# Mutating a Nanobody Against a Class C Beta-Lactamase Family Protein

The target is a *Caldanaerobacter subterraneus* protein from the family of class C beta-lactamases and other penicillin-binding proteins. Its site is mostly helical, mixing hydrophobic side chains with charged ones, many of them acidic.

Target sequence, possibly a single domain: MKVDTIFDLASVTKVMGTTQAIMKLVYENRLKVADKVVEFIPEFGQNGKEDITISDLLTHTSGLPAWKPIYYHASNSKDSLKYICALHLEYKPGTNRKYSDIGFMVLGYVIEIITGKRLDVYLREEIYLPLGMKNTLFNPFKYLENPRDKVAATSWGNPYEYKMIKEKNVYQVEENINEWNKWRNYTLIGEANDGNCFYANEGIAGHAGLFSTVSDLAVLGQLMLNGAFL

Starting nanobody: QVQLVESGGGLVQAGGSLRLSCAASGITVSTIVMAWYRQDPGKQRALVARIYVRGRIFYDDSVKGRFTISRDNAKNTVHLQMNSLKPEDTAVYYCNAFDIAEYTDYWGQGTQVTVSS

Predicted complex (target, then binder):
């Protein structure tokens, strides 16, 4: 593995992508962390979600489920958003803390609403390319020349999510393993490992799916250590 | 089928006012995020003002206090009232609609605003 090898960042996407975008928008006075999500996405207010703030999503205190196999119900971002807007909360917002992928998917949609750009376009144009991070992106096979030479393999399919749905011992999910059959059965290269990102959000999501290199991550990490913003 | 048609641009003296209008068809402005962008010669489009579905408004700092975005739901129209115009406000102004439910944005053809000193 070379210093310039591109690999799937998985949940590091939350910090190196989505949180950076939110902080940039806050710096630009385009949102405040105390803003309610419904100010941007009115349909999100269903089923007790009216008062959930950007801060609640960032701090994992929204009451949203930690994880659900959204790809059973949606195959694109618009249908994923509709599904998420209809979810019921597991607890009252602000009364507990539970790490939530779904909360960061919502942050991804909020960024798109505010900026009028898809999340991958916004992050690349406004954060990564200005910093010289040429190998930090979503869907690397869509955008890179000769990506097979640059992108590391990750896993054979995603057996972890299959097991989570089958066994139901990590998350309380109602979906039946036998009622969905699009499981990847090959080595993943340049495809997001995360099923909700890949199957339900077209490879572009606020919780997972970013690809990068050690060199590029060091650039952004140094910026964060210095307290600088874009 | 979606069309955004801007009007109200033109030449104006510094300190003057213009009112831009964006007539929409194929969408309903009361359920869509509406915005005005402008493009200076040789630069990318920049957000000027935005009005969200529930009425939250954003203004770029360079126009805050001088420009006012508004929606007329009955006429399916969005306006930009531009007061105290400066030469640096000279640009092509674009109406924009972003429909998150359809994951689609729409643009008008643009209208030229020229502010002479």

All structures and binding effects described here are computational predictions, not measurements. Numbering is sequential along each chain, rather than following an antibody scheme.

The starting nanobody engages the site through CDR2 and CDR3. Each candidate is made from, and compared with, the incumbent: the best design so far.

## R56Y, F58V and Y103N

Together, R56Y, F58V and Y103N are predicted to diminish binding greatly. In the incumbent, Arg56 forms a salt bridge with target Asp35, Phe58 rests on target Arg30, and Tyr103 lies against target Ser77, Lys78 and Tyr109 while hydrogen-bonding to Glu112. The candidate cannot be placed reliably, plausibly because it gives up a charge pair and two packed rings.

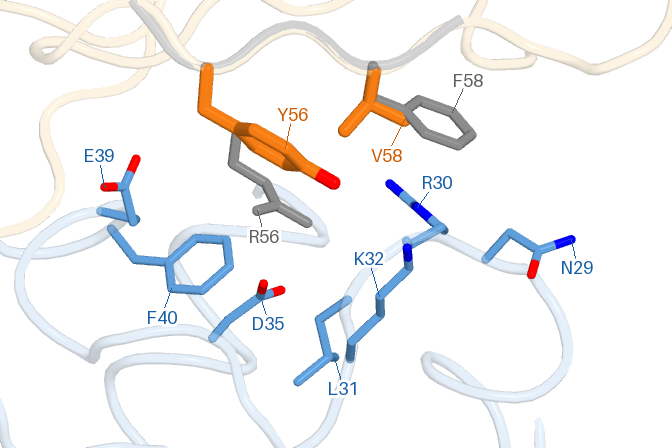
R56Y and F58V are overlaid on the earlier pose near target Arg30, Asp35 and Phe40, with old side chains gray, new ones orange and target residues blue. The close-ups each come from a single predicted structure, whose polar contacts are dashed; only those that persist from model to model count as bonds in the text.

## Y52F, R56K and A101K

With Y52F, R56K and A101K, predicted binding is improved, and this candidate becomes the incumbent. Binder Phe52 keeps the tyrosine's contact with target Phe40 and adds Ile113 and Ile114, hydrophobic neighbors that may suit a ring without a hydroxyl. Binder Lys56 preserves the bridge to target Asp35. Where binder Ala101 only grazed target Lys78, lysine forms a salt bridge with target Glu43. These gains seem to outweigh the loss of binder Arg50's hydrogen bond to the target Ile113 backbone.

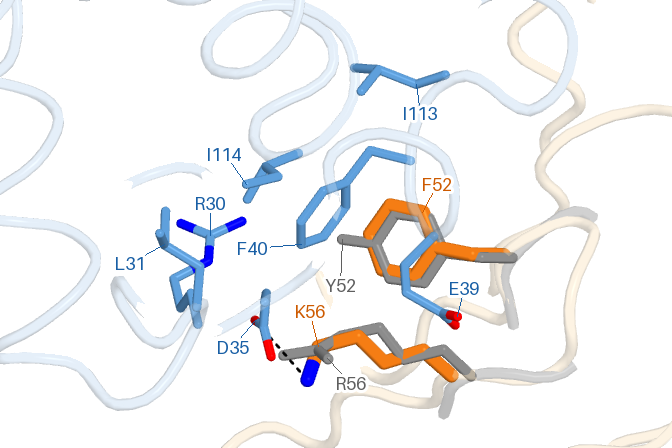
R56K and Y52F appear with target Asp35, Phe40, Ile113 and Ile114.

## I32L, R54L and F58Y

The set I32L, R54L and F58Y is predicted to boost binding and is carried forward. Binder position 54 trades a salt bridge with target Glu50, and packing on Val38 and Glu39, for contact with Pro42, whose nonpolar ring is a reasonable partner for leucine. Binder position 58 stays on target Arg30, and position 32 has no stable contact before or after. Elsewhere, binder Lys56 gains a bridge to target Glu39, and binder Ile100 and Tyr103 reach target Ile41 and Leu81, respectively. Some other packing is lost, so the benefit may reflect a resettling of the loops.

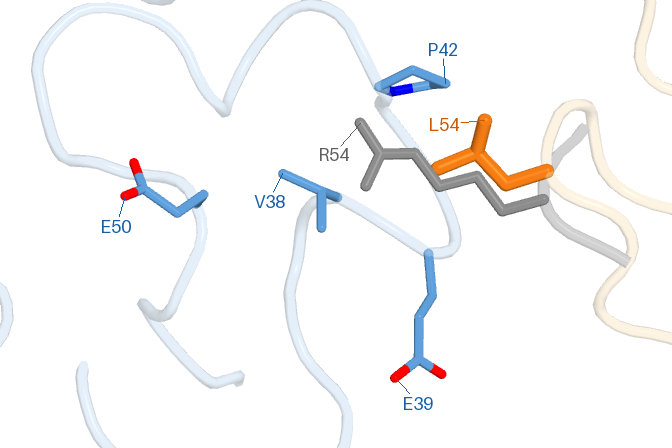
R54L is shown among target Val38, Glu39, Pro42 and Glu50.

## V33A, K56R and D105E

A candidate carrying V33A, K56R and D105E is predicted to bind worse, so the incumbent stays. Binder Arg56 keeps the bridge to target Asp35 but lacks lysine's bridge to Glu39, showing that equal charge need not mean equal contacts. Binder position 33 still only brushes target Ile113, and Glu105 newly grazes target Gly116. Binder Arg50 also loses its hydrogen bond to the target Ile114 backbone, so the cost may be shared.

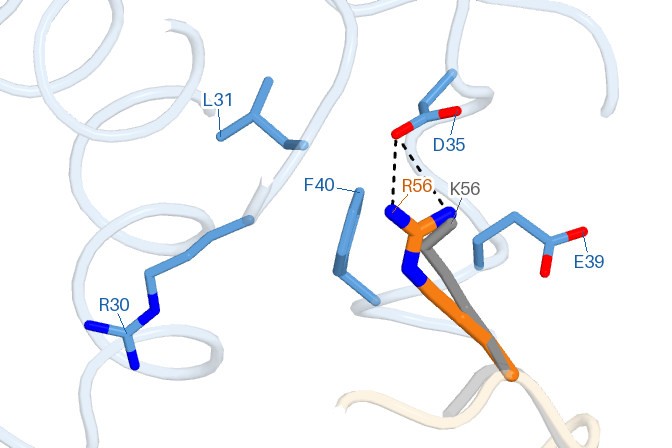
K56R is drawn beside target Asp35, Glu39 and Phe40.

## F52Y, I100P and K101D

Predicted binding is much weaker after F52Y, I100P and K101D, which are discarded. No dependable pose emerges, so we reason from the incumbent. Aspartate would confront target Glu43 with a like charge, proline would constrain CDR3 where isoleucine meets target Ile41 and Ile113, and tyrosine returns a hydroxyl to the hydrophobic patch.

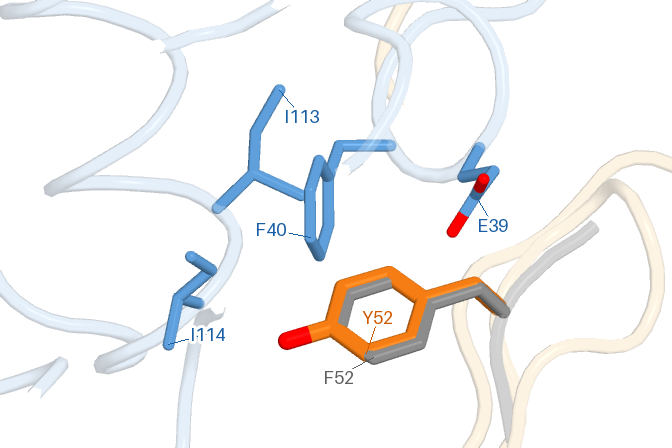
F52Y is superimposed on the earlier pose near target Phe40, Ile113 and Ile114.

## Y58P, F98Y and Y103E

Combining Y58P, F98Y and Y103E is predicted to be very harmful, and the incumbent stands. The modelled complex is uncertain. Glutamate at binder position 103 removes a well-packed ring and may repel target Glu112, the tyrosine's hydrogen-bond partner. Proline removes the ring lying on target Arg30, while binder Tyr98 adds polarity near target Ile113.

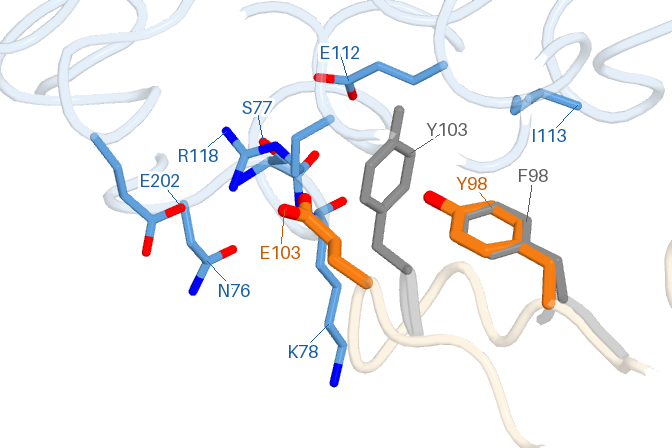
Y103E and F98Y are laid onto the earlier pose beside target Lys78, Glu112 and Ile113.

## K56I, Y103I and D105L

With K56I, Y103I and D105L, predicted binding is sharply reduced, and none is kept. The new contacts cannot be established. However, isoleucine can reproduce neither binder Lys56's bridges to target Asp35 and Glu39 nor binder Tyr103's hydrogen bond, which probably matters. Binder Asp105 has no lasting contact to lose.

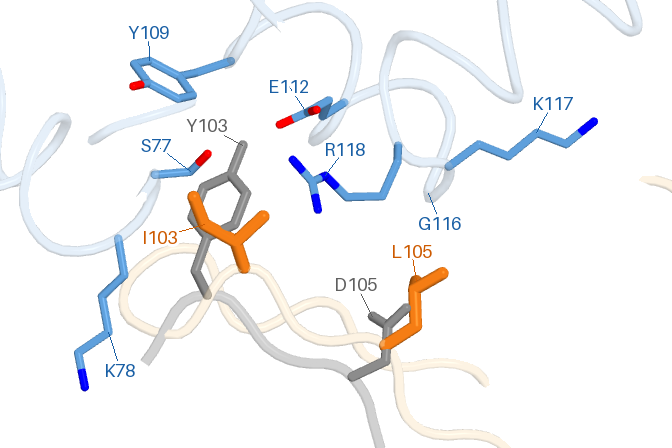
Y103I and D105L appear with target Lys78, Tyr109, Glu112 and Gly116.

## K56D, I100Q and E102D

The mutations K56D, I100Q and E102D are predicted to diminish binding severely and are dropped. Without a trustworthy pose, chemistry offers only likely causes. Binder Asp56 would face acidic target Asp35 and Glu39, and glutamine brings a polar amide to target Ile41 and Ile113. Shortening binder Glu102 could strain its salt bridge with target Lys78.

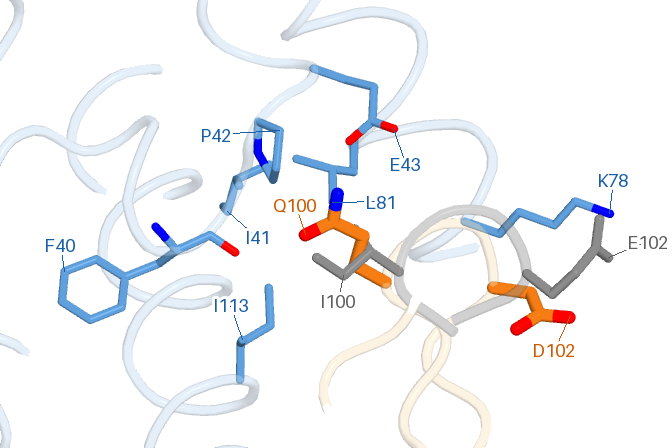
I100Q and E102D are overlaid on the earlier pose near target Ile41, Lys78 and Ile113.

## V53F, I100P and Y103L

The candidate with V53F, I100P and Y103L is predicted to bind far worse and is set aside. Its placement is unresolved. Phenylalanine may be too bulky where binder Val53 meets target Pro42, and proline may distort CDR3. Leucine at binder position 103 remains hydrophobic but offers neither a flat ring nor a hydroxyl for target Glu112.

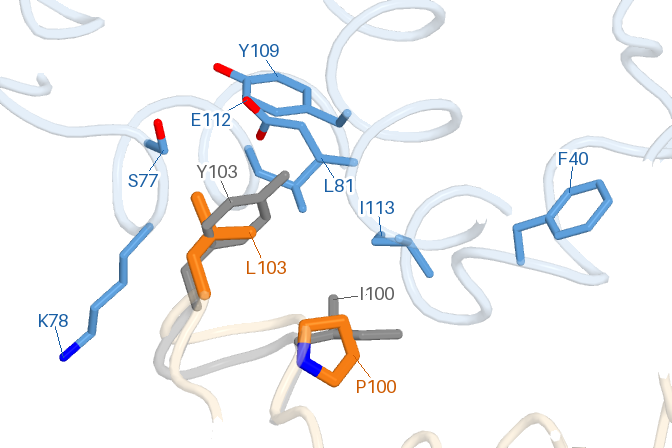
Y103L and I100P are mapped onto the earlier pose with target Leu81, Tyr109, Glu112 and Ile113.

## R50Y, E102L and Y103P

After R50Y, E102L and Y103P, predicted binding is far weaker, leaving the incumbent in place. All three original residues make polar contacts with the target: Arg50 with the Ile114 backbone, Glu102 with Lys78, and Tyr103 with Glu112. Replacing them together may explain why no convincing arrangement is found.

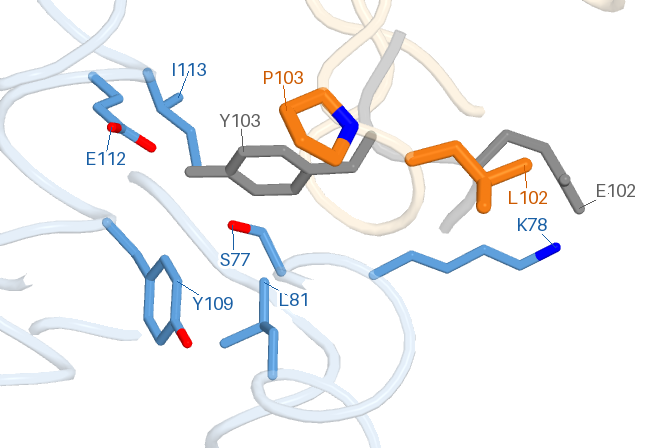
Y103P and E102L are set on the earlier pose near target Lys78, Tyr109 and Glu112.

## F52A, Y58L and I100E

Introducing F52A, Y58L and I100E is predicted to be highly harmful, and the set is rejected. Alanine removes the ring covering target Phe40, Ile113 and Ile114, while glutamate would bring a charge to the same hydrophobic region. Leucine replaces the tyrosine on target Arg30, but its effect cannot be separated here, and the candidate has no reliable pose.

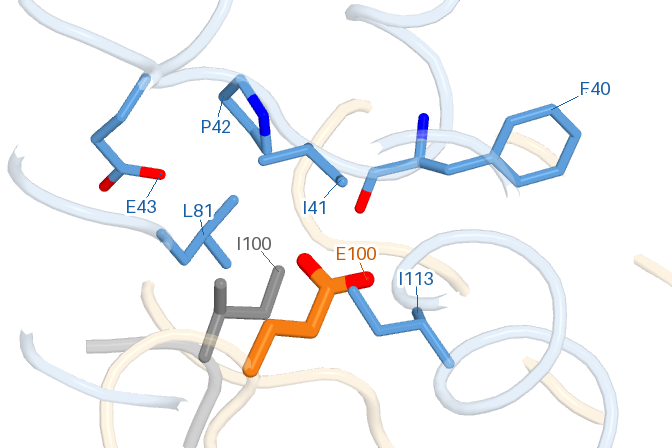
I100E is superimposed on the earlier pose beside target Ile41, Glu43 and Ile113.

## F52L, Y58F and I100T

With F52L, Y58F and I100T, predicted binding is greatly reduced, so the incumbent remains. Binder Leu52 touches target Phe40 but no longer Ile113 or Ile114, although binder Phe58 now reaches Ile114 as well as Arg30. Binder Thr100 keeps target Ile113, loses Ile41 and hydrogen-bonds to Glu43. The binder also loses Leu54's contact with target Pro42 and Lys56's bridge to target Glu39. New hydrogen bonding apparently does not repay these losses.

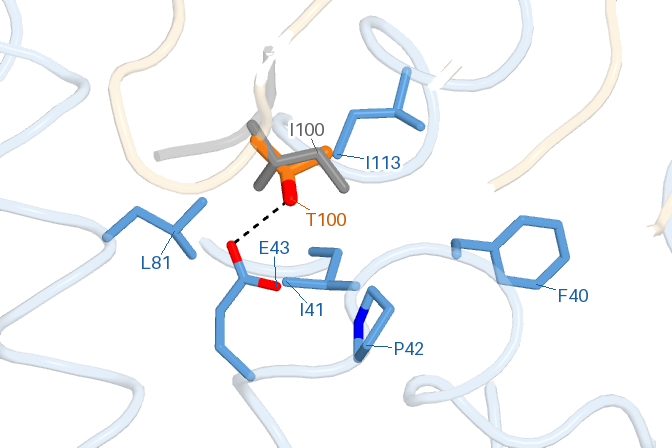
I100T is shown with target Ile41, Glu43 and Ile113.

## V33I, F52M and E102R

The trio V33I, F52M and E102R is predicted to diminish binding markedly and is not retained. Its contacts are too uncertain to read. Arginine would turn the salt bridge with target Lys78 into a repulsion, and flexible methionine may cover target Phe40 and the nearby isoleucines less well than a ring. The valine replaced at binder position 33 only skims target Ile113.

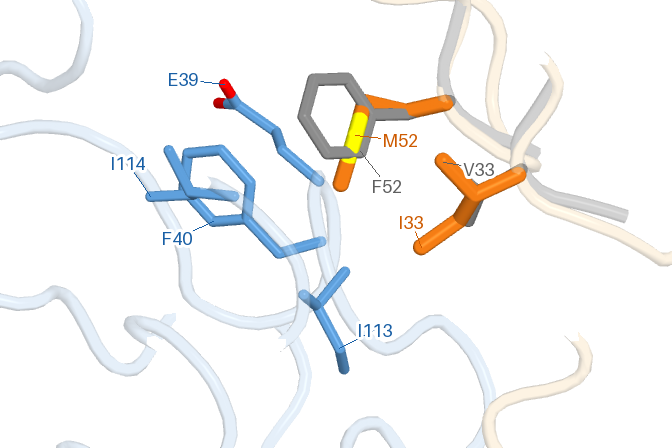
F52M and V33I are laid onto the earlier pose near target Phe40, Ile113 and Ile114.

## T28S, Y58L and D105E

With T28S, Y58L and D105E, predicted binding is stronger, giving a new incumbent. Binder Leu58 rests on target Arg30 as tyrosine did, binder Glu105 just brushes target Gly116, and binder position 28 still makes no steady contact. These contacts do not explain the gain. Both Y58L and D105E appear in earlier rejected candidates, a reminder that a group's outcome is not a verdict on each member.

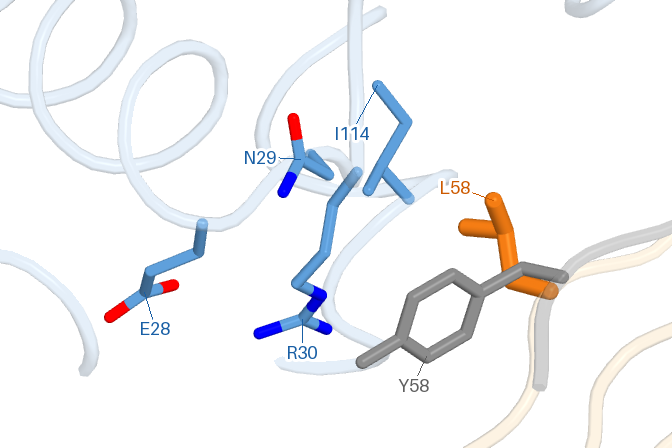
Y58L appears beside target Asn29, Arg30 and Ile114.

## K56R, F98S and K101Q

A candidate bearing K56R, F98S and K101Q is predicted to bind much worse and is discarded. It yields no credible pose. Serine removes the ring on target Ile113, and neutral glutamine cannot form the salt bridge with target Glu43. In earlier models, arginine at binder position 56 bridges target Asp35 but not Glu39, so each mutation could contribute.

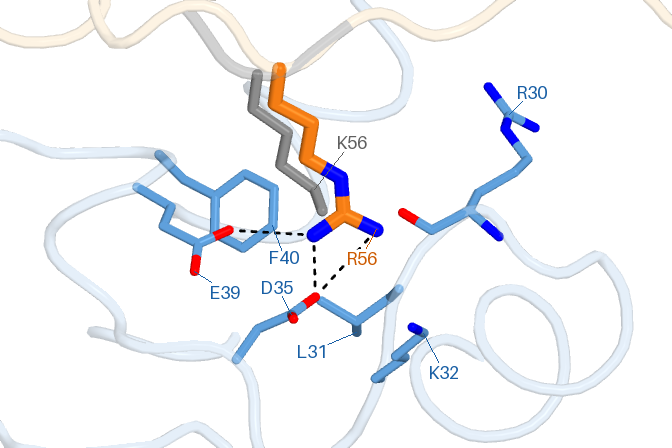
K56R is shown near target Arg30, Asp35, Glu39 and Phe40.

## The final design

The best design overall is the incumbent produced by T28S, Y58L and D105E: QVQLVESGGGLVQAGGSLRLSCAASGISVSTLVMAWYRQDPGKQRALVARIFVLGKILYDDSVKGRFTISRDNAKNTVHLQMNSLKPEDTAVYYCNAFDIKEYTEYWGQGTQVTVSS

Relative to the start, it carries T28S, I32L, Y52F, R54L, R56K, F58L, A101K and D105E. It is predicted to bind far better, and its interface is modelled with confidence.

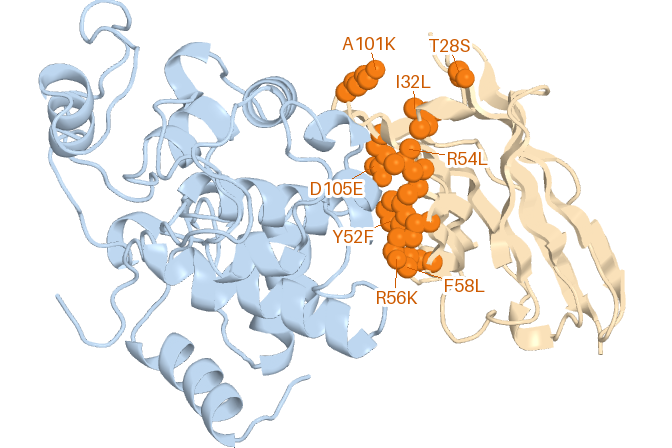
The whole final complex shows the target in pale blue and the binder in pale orange, with side chains that differ from the start as orange spheres.

## What this target wants from a binder

The predictions favor hydrophobic cover for target Phe40, Ile41, Ile113 and Ile114, supplied by binder Phe52, Phe98 and Ile100. Binder Val53 and Leu54 extend this cover to target Pro42. Binder Tyr103 adds a broadly packed ring and a hydroxyl for target Glu112, whereas position 58 needs no ring to lie against target Arg30.

Around this core, the predictions favor complementary polar partners: binder Lys56 for target Asp35 and Glu39, binder Lys101 for target Glu43, binder Glu102 for target Lys78, and binder Arg50 for the target Ile114 backbone.

They disfavor removing or reversing those charges, giving up the rings at binder positions 52, 98 and 103, and placing proline or a polar side chain at position 100. Because every candidate changes three residues together, each single-position preference remains an inference.